Biochemist: The target is a bacterial GIY-YIG domain-containing protein: MIACYILRCADLSYYVGSTRNLEHRLEQHASGMGSAYTAKRLPVELMWFAEFDRIDDAYLLEKRIQGWSRAKREALIAGRFNDLPALSRKKFPRAAG

The starting minibinder is: DELEEEYEDIAEFFMSVLENAGLTEKERRQLQGHFLIFLAGYMESLEHGDELREEEFRKAAKKFKKYLKKMRKEAKKRKKKKNQ

Computed backbone of the complex, before any changes:
């Protein structure tokens, strides 16, 4: 399955990735062959994924989520999609002075 | 304001298709994934608020609306075949 996914590592940090084969990629991570980041933080747990028919879309979402705060990632994992716009709104009086 | 209205209209259309179109479980997962790409684009426009981000949001909205129509159309075809 082509997917974007989030792992929770042993230190409770999150790893975001995309792959053409989620099952195989999870096996790589679990064996310490997935990435240097996750290999140092085993065991890992799959917390969330989204399936796509094209890897380009999975990769786009990966890059978006990599820029997100922990609060945004936790809202996503919990399925609280309605919280995400509120977590993204700027609190400045105006953006351009 | 106009971006928020456009987001909300599209989110309502998404929920209608997700709940009412008779999608398979795989189609639901894929639709939710594409909604998140669209939502991420909206989040960028809220956070940065420039003309480039607004243009990118409008392109993503057009792409996602096409995807919603496609998913609904394909589910409708299956429903028609099942009733035959």
């Amino acid at each position: 399955m082509i997917a974007c996914y989030i792992l929770r590592c042993a230190d409770l940090s999150y790893y975001v990735g995309s792959t053409r084969n989620l099952e195989h990629r999870l096996e790589q991570h679990a064996s310490g062959m997935g990435s240097a980041y996750t290999a140092k933080r085993l065991p890992v747990e799959l917390m969330w994924f989204a399936e796509f028919d094209r890897i380009d879309d999975a990769y786009l979402l990966e890059k978006r989520i990599q820029g997100w705060s922990r609060a945004k990632r936790e809202a996503l994992i919990a399925g609280r999609f309605n919280d995400l716009p509120a977590l993204s709104r700027k609190k400045f009086p105006r953006a351009a002075g | 304001d106009e971006l928020e209205e456009e987001y909300e209209d599209i989110a309502e259309f998404f929920m209608s298709v997700l709940e009412n179109a008779g999608l398979t479980e795989k189609e639901r997962r894929q639709l939710q994934g594409h909604f998140l790409i669209f939502l991420a684009g909206y989040m960028e426009s809220l956070e940065h608020g420039d003309e480039l981000r607004e243009e990118e949001f409008r392109k993503a909205a057009k792409k996602f609306k096409k995807y919603l129509k496609k998913m609904r159309k394909e589910a409708k075809k299956r429903k028609k075949k099942k009733n035959q």

Structural biologist: All structures and binding outcomes here are computed, not measured.

Biochemist: How does K to T at position 26 of the binder alter the interaction?

Structural biologist: The predicted interaction is essentially unaltered, so the starting design stays. Binder K26 forms a salt bridge with target E51, which threonine only grazes. That bridge appears dispensable.

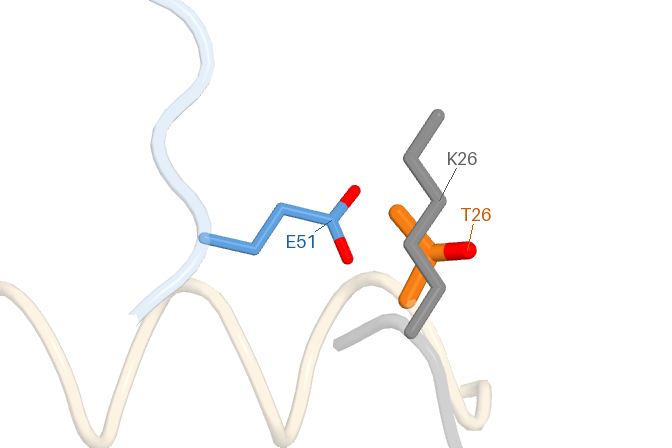
K to T at position 26 beside target E51, with the old side chain gray, the new one orange and target residues blue. The close-ups each come from a single predicted structure, whose polar contacts are dashed; the description keeps to bonds found in a majority of the models.

Biochemist: Does it bind better with M to F at position 43, E to Q at 44, E to K at 47 and K to H at 63?

Structural biologist: No, predicted binding is far worse. Binder position 43 loses target L84, position 47 loses its salt bridge to target K72 and its hydrogen bond to K90, and the binder shifts. Lysine may repel K72, though no edit is isolated.

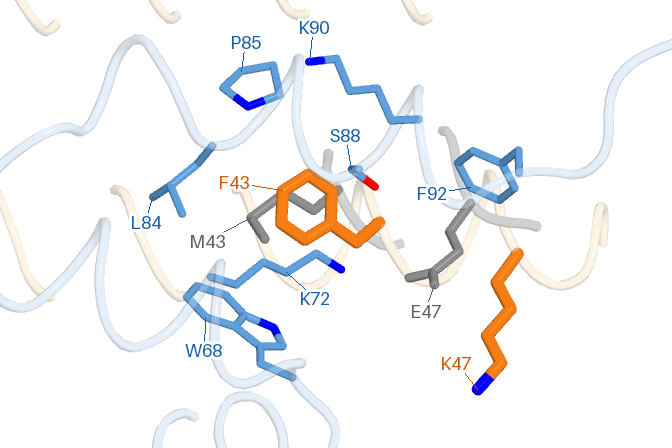
M to F at position 43 and E to K at 47, near target W68, K72, L84 and K90.

Biochemist: Is I to L at position 37, with G to A at 41, predicted to strengthen or weaken binding?

Structural biologist: It is predicted to strengthen it, making this the running best. Binder L37 meets target F52, D57, L60 and L61 just as isoleucine does, and neither residue at 41 makes a lasting contact, so the contacts don't explain the gain. Both new residues favor helices and may steady the binder's second helix.

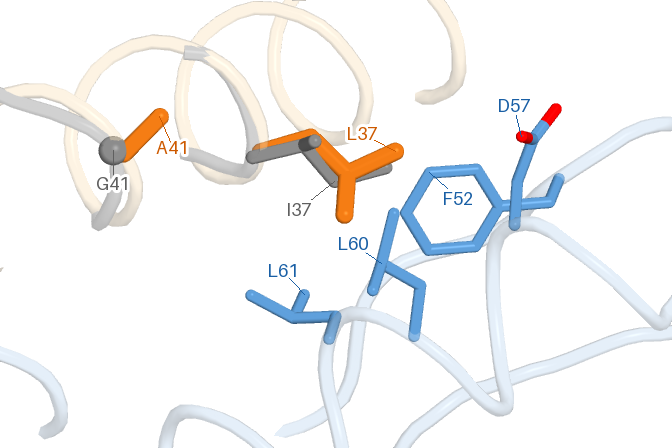
I to L at position 37 and G to A at 41, with target F52, D57, L60 and L61.

Biochemist: Do G to D at position 33, F to M at 35, L to N at 36 and E to R at 47 give better affinity than the running best?

Structural biologist: No, predicted affinity is far poorer, and the binder cannot be placed reliably. Binder L36 normally nestles against target W48, L61, L76 and F81. Polar asparagine probably suits that greasy patch badly, and the charge reversal at 47 may add to the damage.

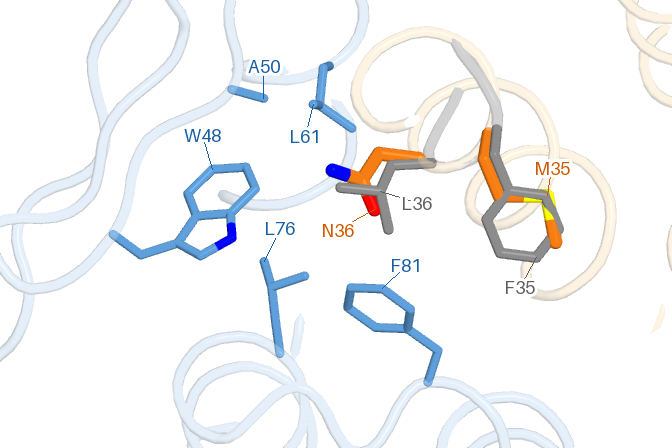
L to N at position 36 and F to M at 35, overlaid on the earlier pose near target W48, L61, L76 and F81.

Biochemist: Might Q to N at position 30, M to L at 43, L to M at 46 and E to Q at 47 make binding poorer?

Structural biologist: Yes, much poorer binding is expected. Binder position 30 loses target F52 and D53, 43 loses K72, 46 loses S88, and neutral Q47 cannot keep the salt bridge. These conservative edits may add up.

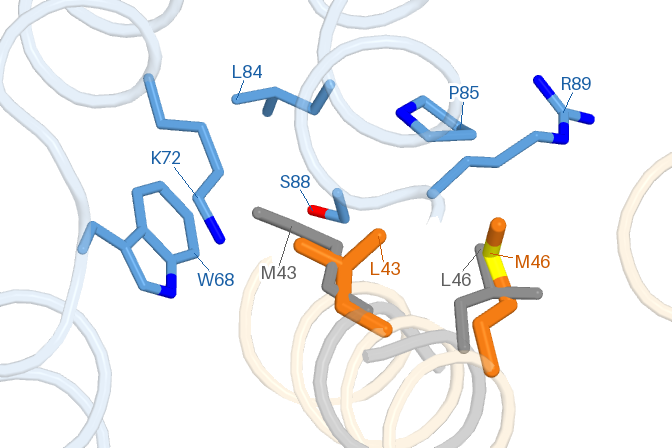
M to L at position 43 and L to M at 46, near target W68, K72, P85 and S88.

Biochemist: What does L to F at position 36 do to the interaction?

Structural biologist: The predicted interaction is enhanced, and the edit is carried forward. Binder F36 keeps leucine's contacts with target W48, L61, L76 and F81 and also reaches A50. The larger ring probably fills this hydrophobic pocket more fully.

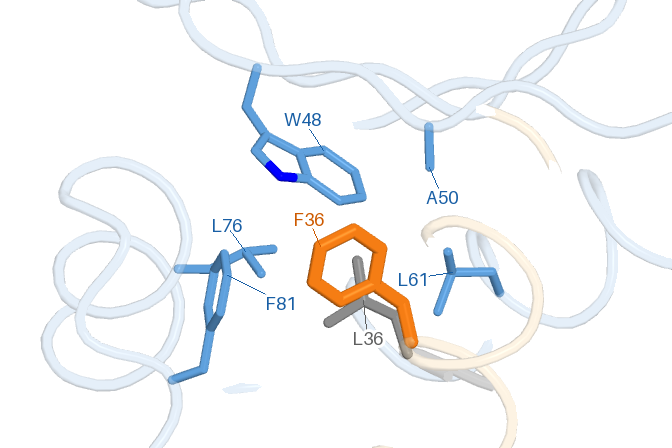
L to F at position 36 among target W48, A50, L61, L76 and F81.

Biochemist: Is binding better with E to Q at position 4, Q to M at 30, F to T at 36 and E to F at 47?

Structural biologist: No, it is modelled as worse. Binder T36 falls short of target A50 and F81, and the salt bridges from binder 4 and 47 to target R89 and K72 disappear. A new bridge from binder E56 to target R64 apparently cannot compensate.

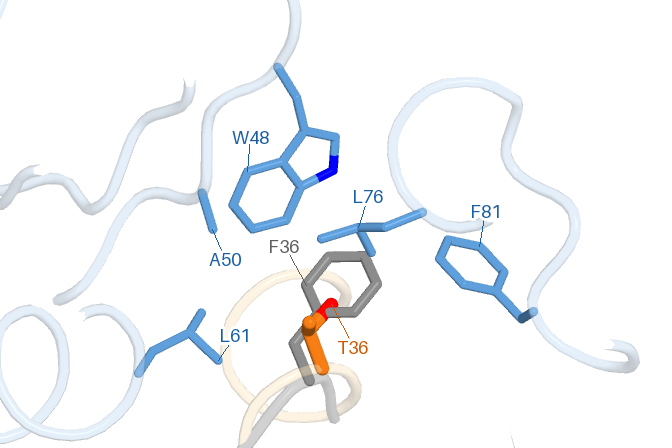
F to T at position 36, with target W48, A50, L61, L76 and F81.

Biochemist: Should F to R at position 36, with Y to W at 42, strengthen or weaken binding?

Structural biologist: The pair is predicted to weaken it. Either ring at binder 42 rests on target P85, whereas binder R36 retains only target W48 and L61. A charge in the hydrophobic pocket is the likelier cause.

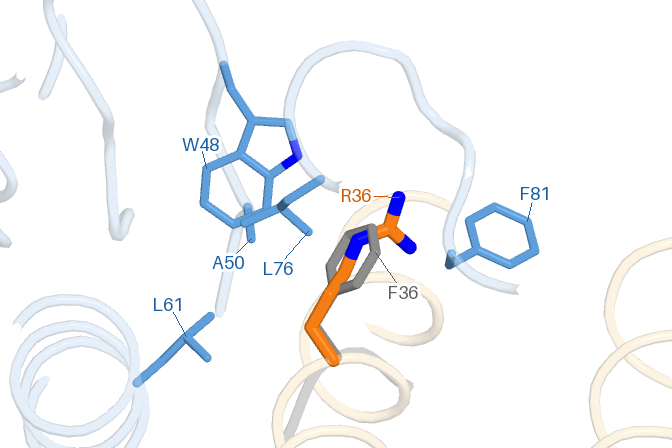
F to R at position 36, with target W48, A50, L61, L76 and F81.

Biochemist: Do L to V at position 39, A to I at 40, A to W at 41 and E to D at 44 improve affinity?

Structural biologist: No, computed affinity is far poorer. Binder V39 loses leucine's hold on target L84 and P85. Binder I40 adds target L61 and W68, and binder D44 forms a salt bridge with target R64, but the added bulk may disturb how the helix sits.

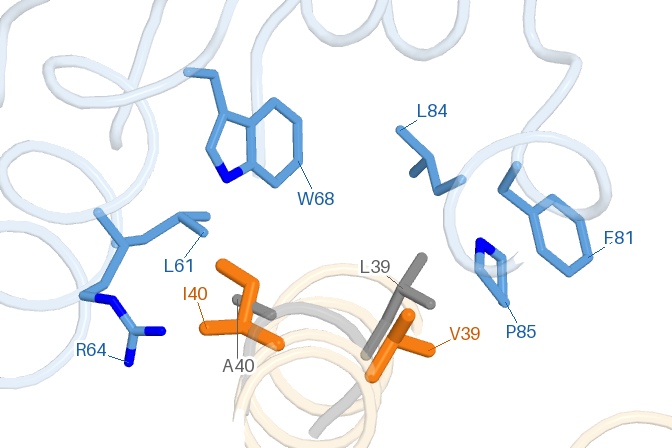
A to I at position 40 and L to V at 39, near target L61, R64, W68, L84 and P85.

Biochemist: Would you expect poorer binding from Q to I at position 30, G to Y at 33, M to Q at 43 and E to L at 47?

Structural biologist: Yes, far poorer binding is expected, with no dependable pose. Binder G33 lies close to target A50, E51 and F52, so tyrosine may not fit. The edits also make binder 43 polar and remove the charge that pairs with target K72.

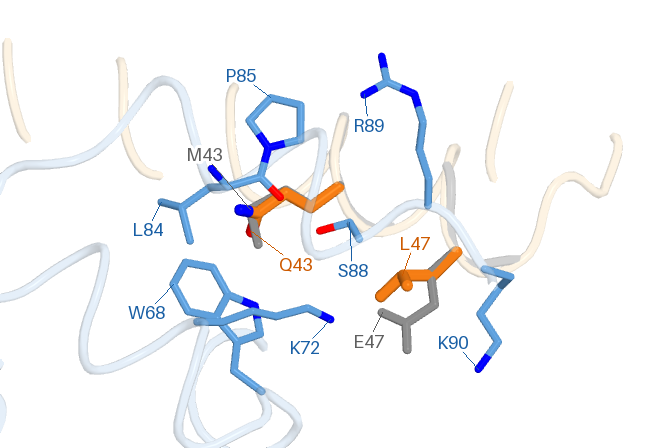
M to Q at position 43 and E to L at 47, overlaid on the earlier pose near target W68, K72, L84 and S88.

Biochemist: How do Q to L at position 30, F to Y at 36, Y to W at 42 and M to W at 43 alter the interaction?

Structural biologist: The predicted interaction is diminished. Binder L30 and Y36 keep the same partners, but the pose moves, with binder 39 and 42 losing target P85, and 43 and 46 losing target S88. The larger rings may displace the helix.

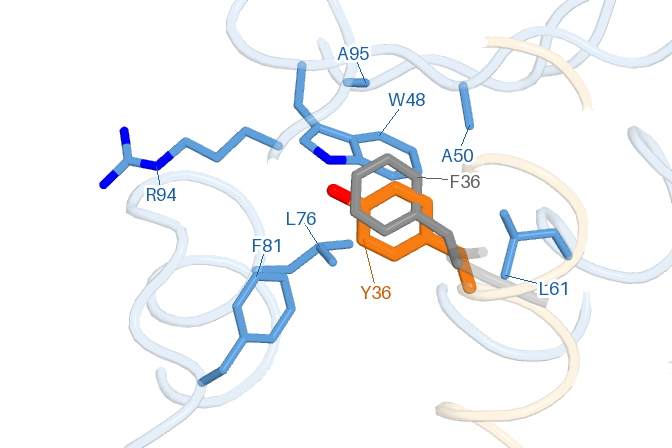
F to Y at position 36, with target W48, A50, L61, L76 and F81.

Biochemist: Does it bind better with A to Y at position 40 and E to V at 47?

Structural biologist: No, predicted binding is far worse. Binder Y40 adds target W68 to its R64 contact, but binder F36 loses target A50, and V47 trades the K72 bridge for contact with target S88. Crowding, the lost charge or both could be responsible.

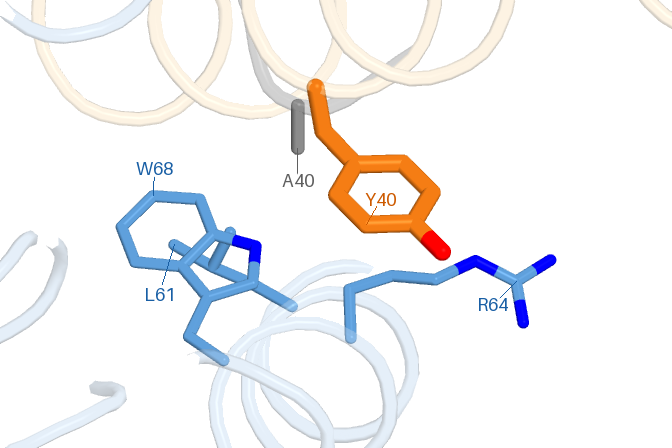
A to Y at position 40, near target L61, R64 and W68.

Biochemist: Is K to R at position 63 predicted to strengthen or weaken binding?

Structural biologist: Neither; predicted binding stays about the same, and lysine is retained. K63, on the binder's third helix, has a salt bridge to target D57 that arginine lacks, suggesting it contributes little.

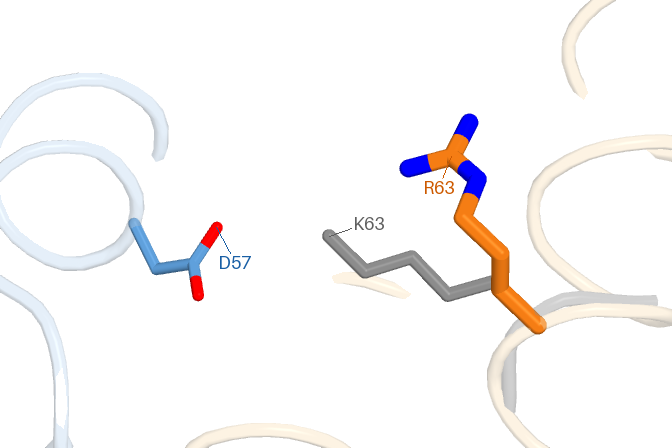
K to R at position 63, with target D57.

Biochemist: Does S to V at position 45 give better affinity than the running best?

Structural biologist: No, predicted affinity is about equal, so serine stays. Neither side chain consistently touches the target, which probably explains the indifference.

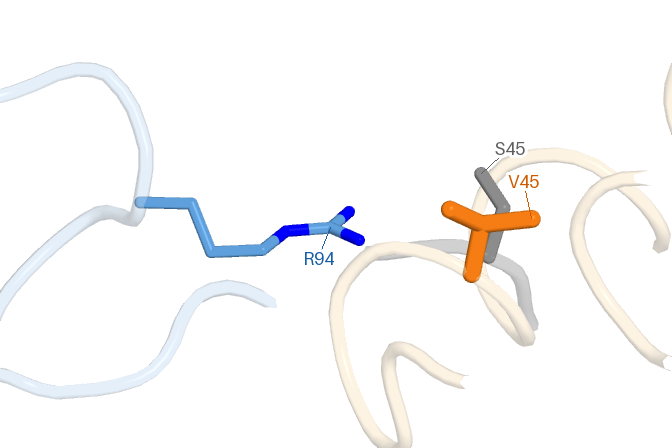
S to V at position 45, with target R94.

Biochemist: Might R to P at position 29, L to F at 39, A to F at 40 and L to Y at 46 impair binding?

Structural biologist: Yes, much poorer binding is expected, and no trustworthy pose emerges. Proline cannot replace binder R29's salt bridge to target E51 and may disrupt the helix, while the new rings could crowd the interface.

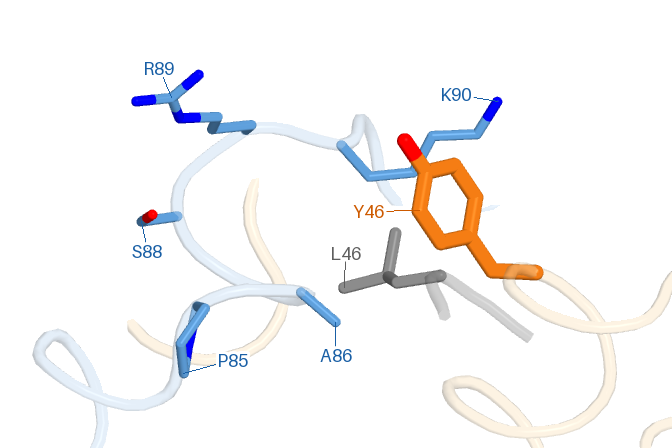
L to Y at position 46, near target P85, A86, S88, R89 and K90.

Biochemist: What is the effect of Y to S at position 7 with Y to F at 42?

Structural biologist: The modelled interaction is diminished. Binder 7 loses its glancing contact with target P85, while F42 stays against that proline. Binder I10 and A11 gain backbone hydrogen bonds to target N82, but binder L39 and L46 lose target P85 and S88 respectively, perhaps a poor trade.

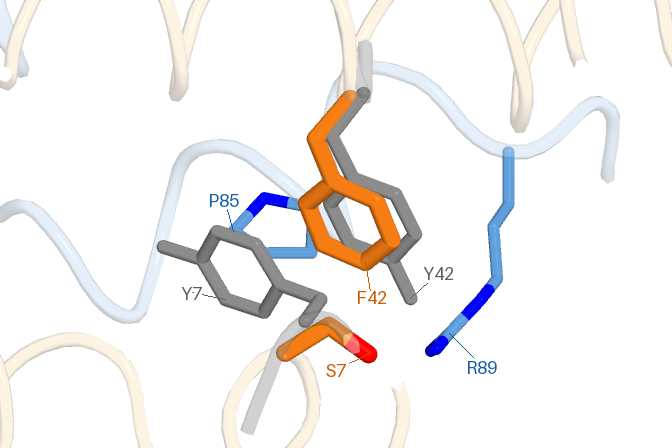
Y to F at position 42 and Y to S at 7, near target P85 and R89.

Biochemist: Is binding better with L to Y at position 46 alone?

Structural biologist: No, it is predicted to be worse. Binder L46 lies against target P85, S88 and R89, while tyrosine keeps only R89. Leucine's compact shape seems to fit better.

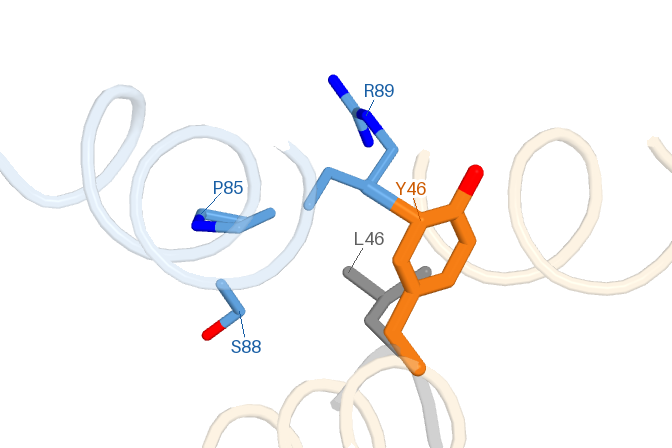
L to Y at position 46, with target P85, S88 and R89.

Biochemist: Should L to H at position 37 strengthen or weaken binding?

Structural biologist: It is predicted to weaken it. Binder H37 keeps target F52, L60 and L61 and gains hydrogen bonds to R64 and the D57 backbone, but binder Q30 loses target F52 and D53. The new bonds may not repay burying a polar ring.

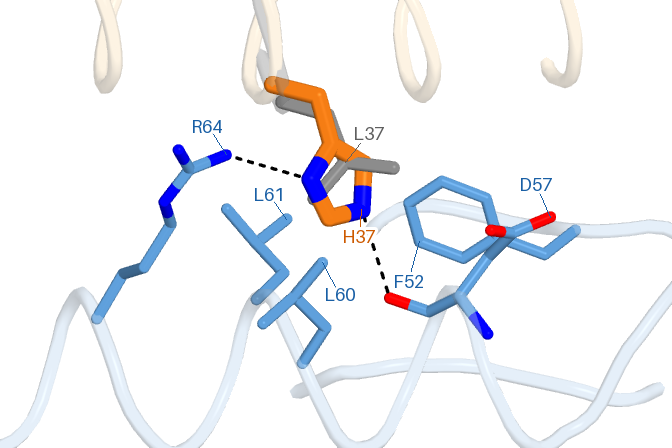
L to H at position 37 among target F52, D57, L60, L61 and R64.

Biochemist: Do D to A at position 9, Q to L at 30, L to T at 31 and H to Q at 34 improve affinity?

Structural biologist: Yes, predicted affinity is better, and all are kept. Binder Q34 exchanges histidine's contact with target F52 for a hydrogen bond to D57, while binder L30 still covers target E51, F52 and D53. Binder K26 regains its salt bridge, and positions 9 and 31 stay off the interface. The hydrogen bond may help, but no edit can be credited alone.

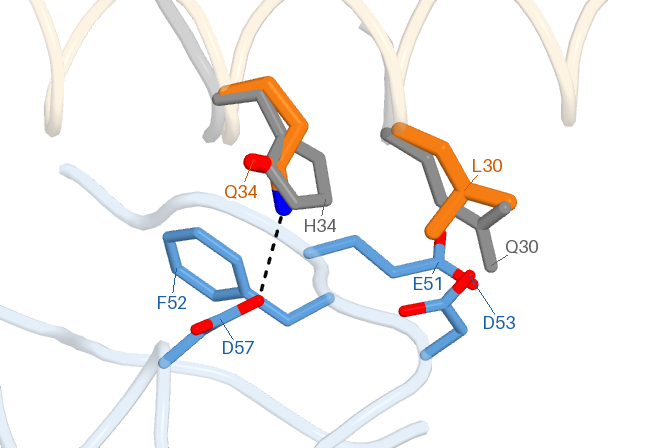
Q to L at position 30 and H to Q at 34, with target E51, F52, D53 and D57.

Biochemist: Which design is best overall?

Structural biologist: That variant, which has a confidently modelled interface and far better predicted binding than the start: DELEEEYEAIAEFFMSVLENAGLTEKERRLTQGQFFLFLAAYMESLEHGDELREEEFRKAAKKFKKYLKKMRKEAKKRKKKKNQ

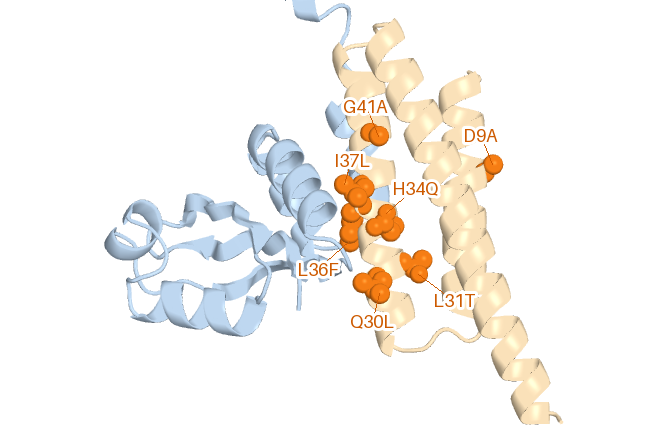
The final complex, with the target pale blue, the binder pale orange and side chains that differ from the start as orange spheres.

Biochemist: What does this target want from a binder?

Structural biologist: The predictions favor a helix with a closely fitted hydrophobic face. That means phenylalanine at binder 36 for the pocket around target W48 and F81, leucine at 37 against target F52 and L61, and leucine at 46 against target P85 and S88. Combined edits suggest, less firmly, keeping binder L39, Y42 and M43, with small residues at 33, 40 and 41.

Around that face, the favored design pairs binder E47 with target K72, binder R29 with target E51 and binder Q34 with target D57, and lays binder L30 over target F52. The salt bridges from binder 26 and 63 look optional. The predictions argue against small polar or charged residues at 36, histidine at 37 and tyrosine at 46. Enlarging binder 40 or removing the acid at 47 also looks risky, though those edits always come with others.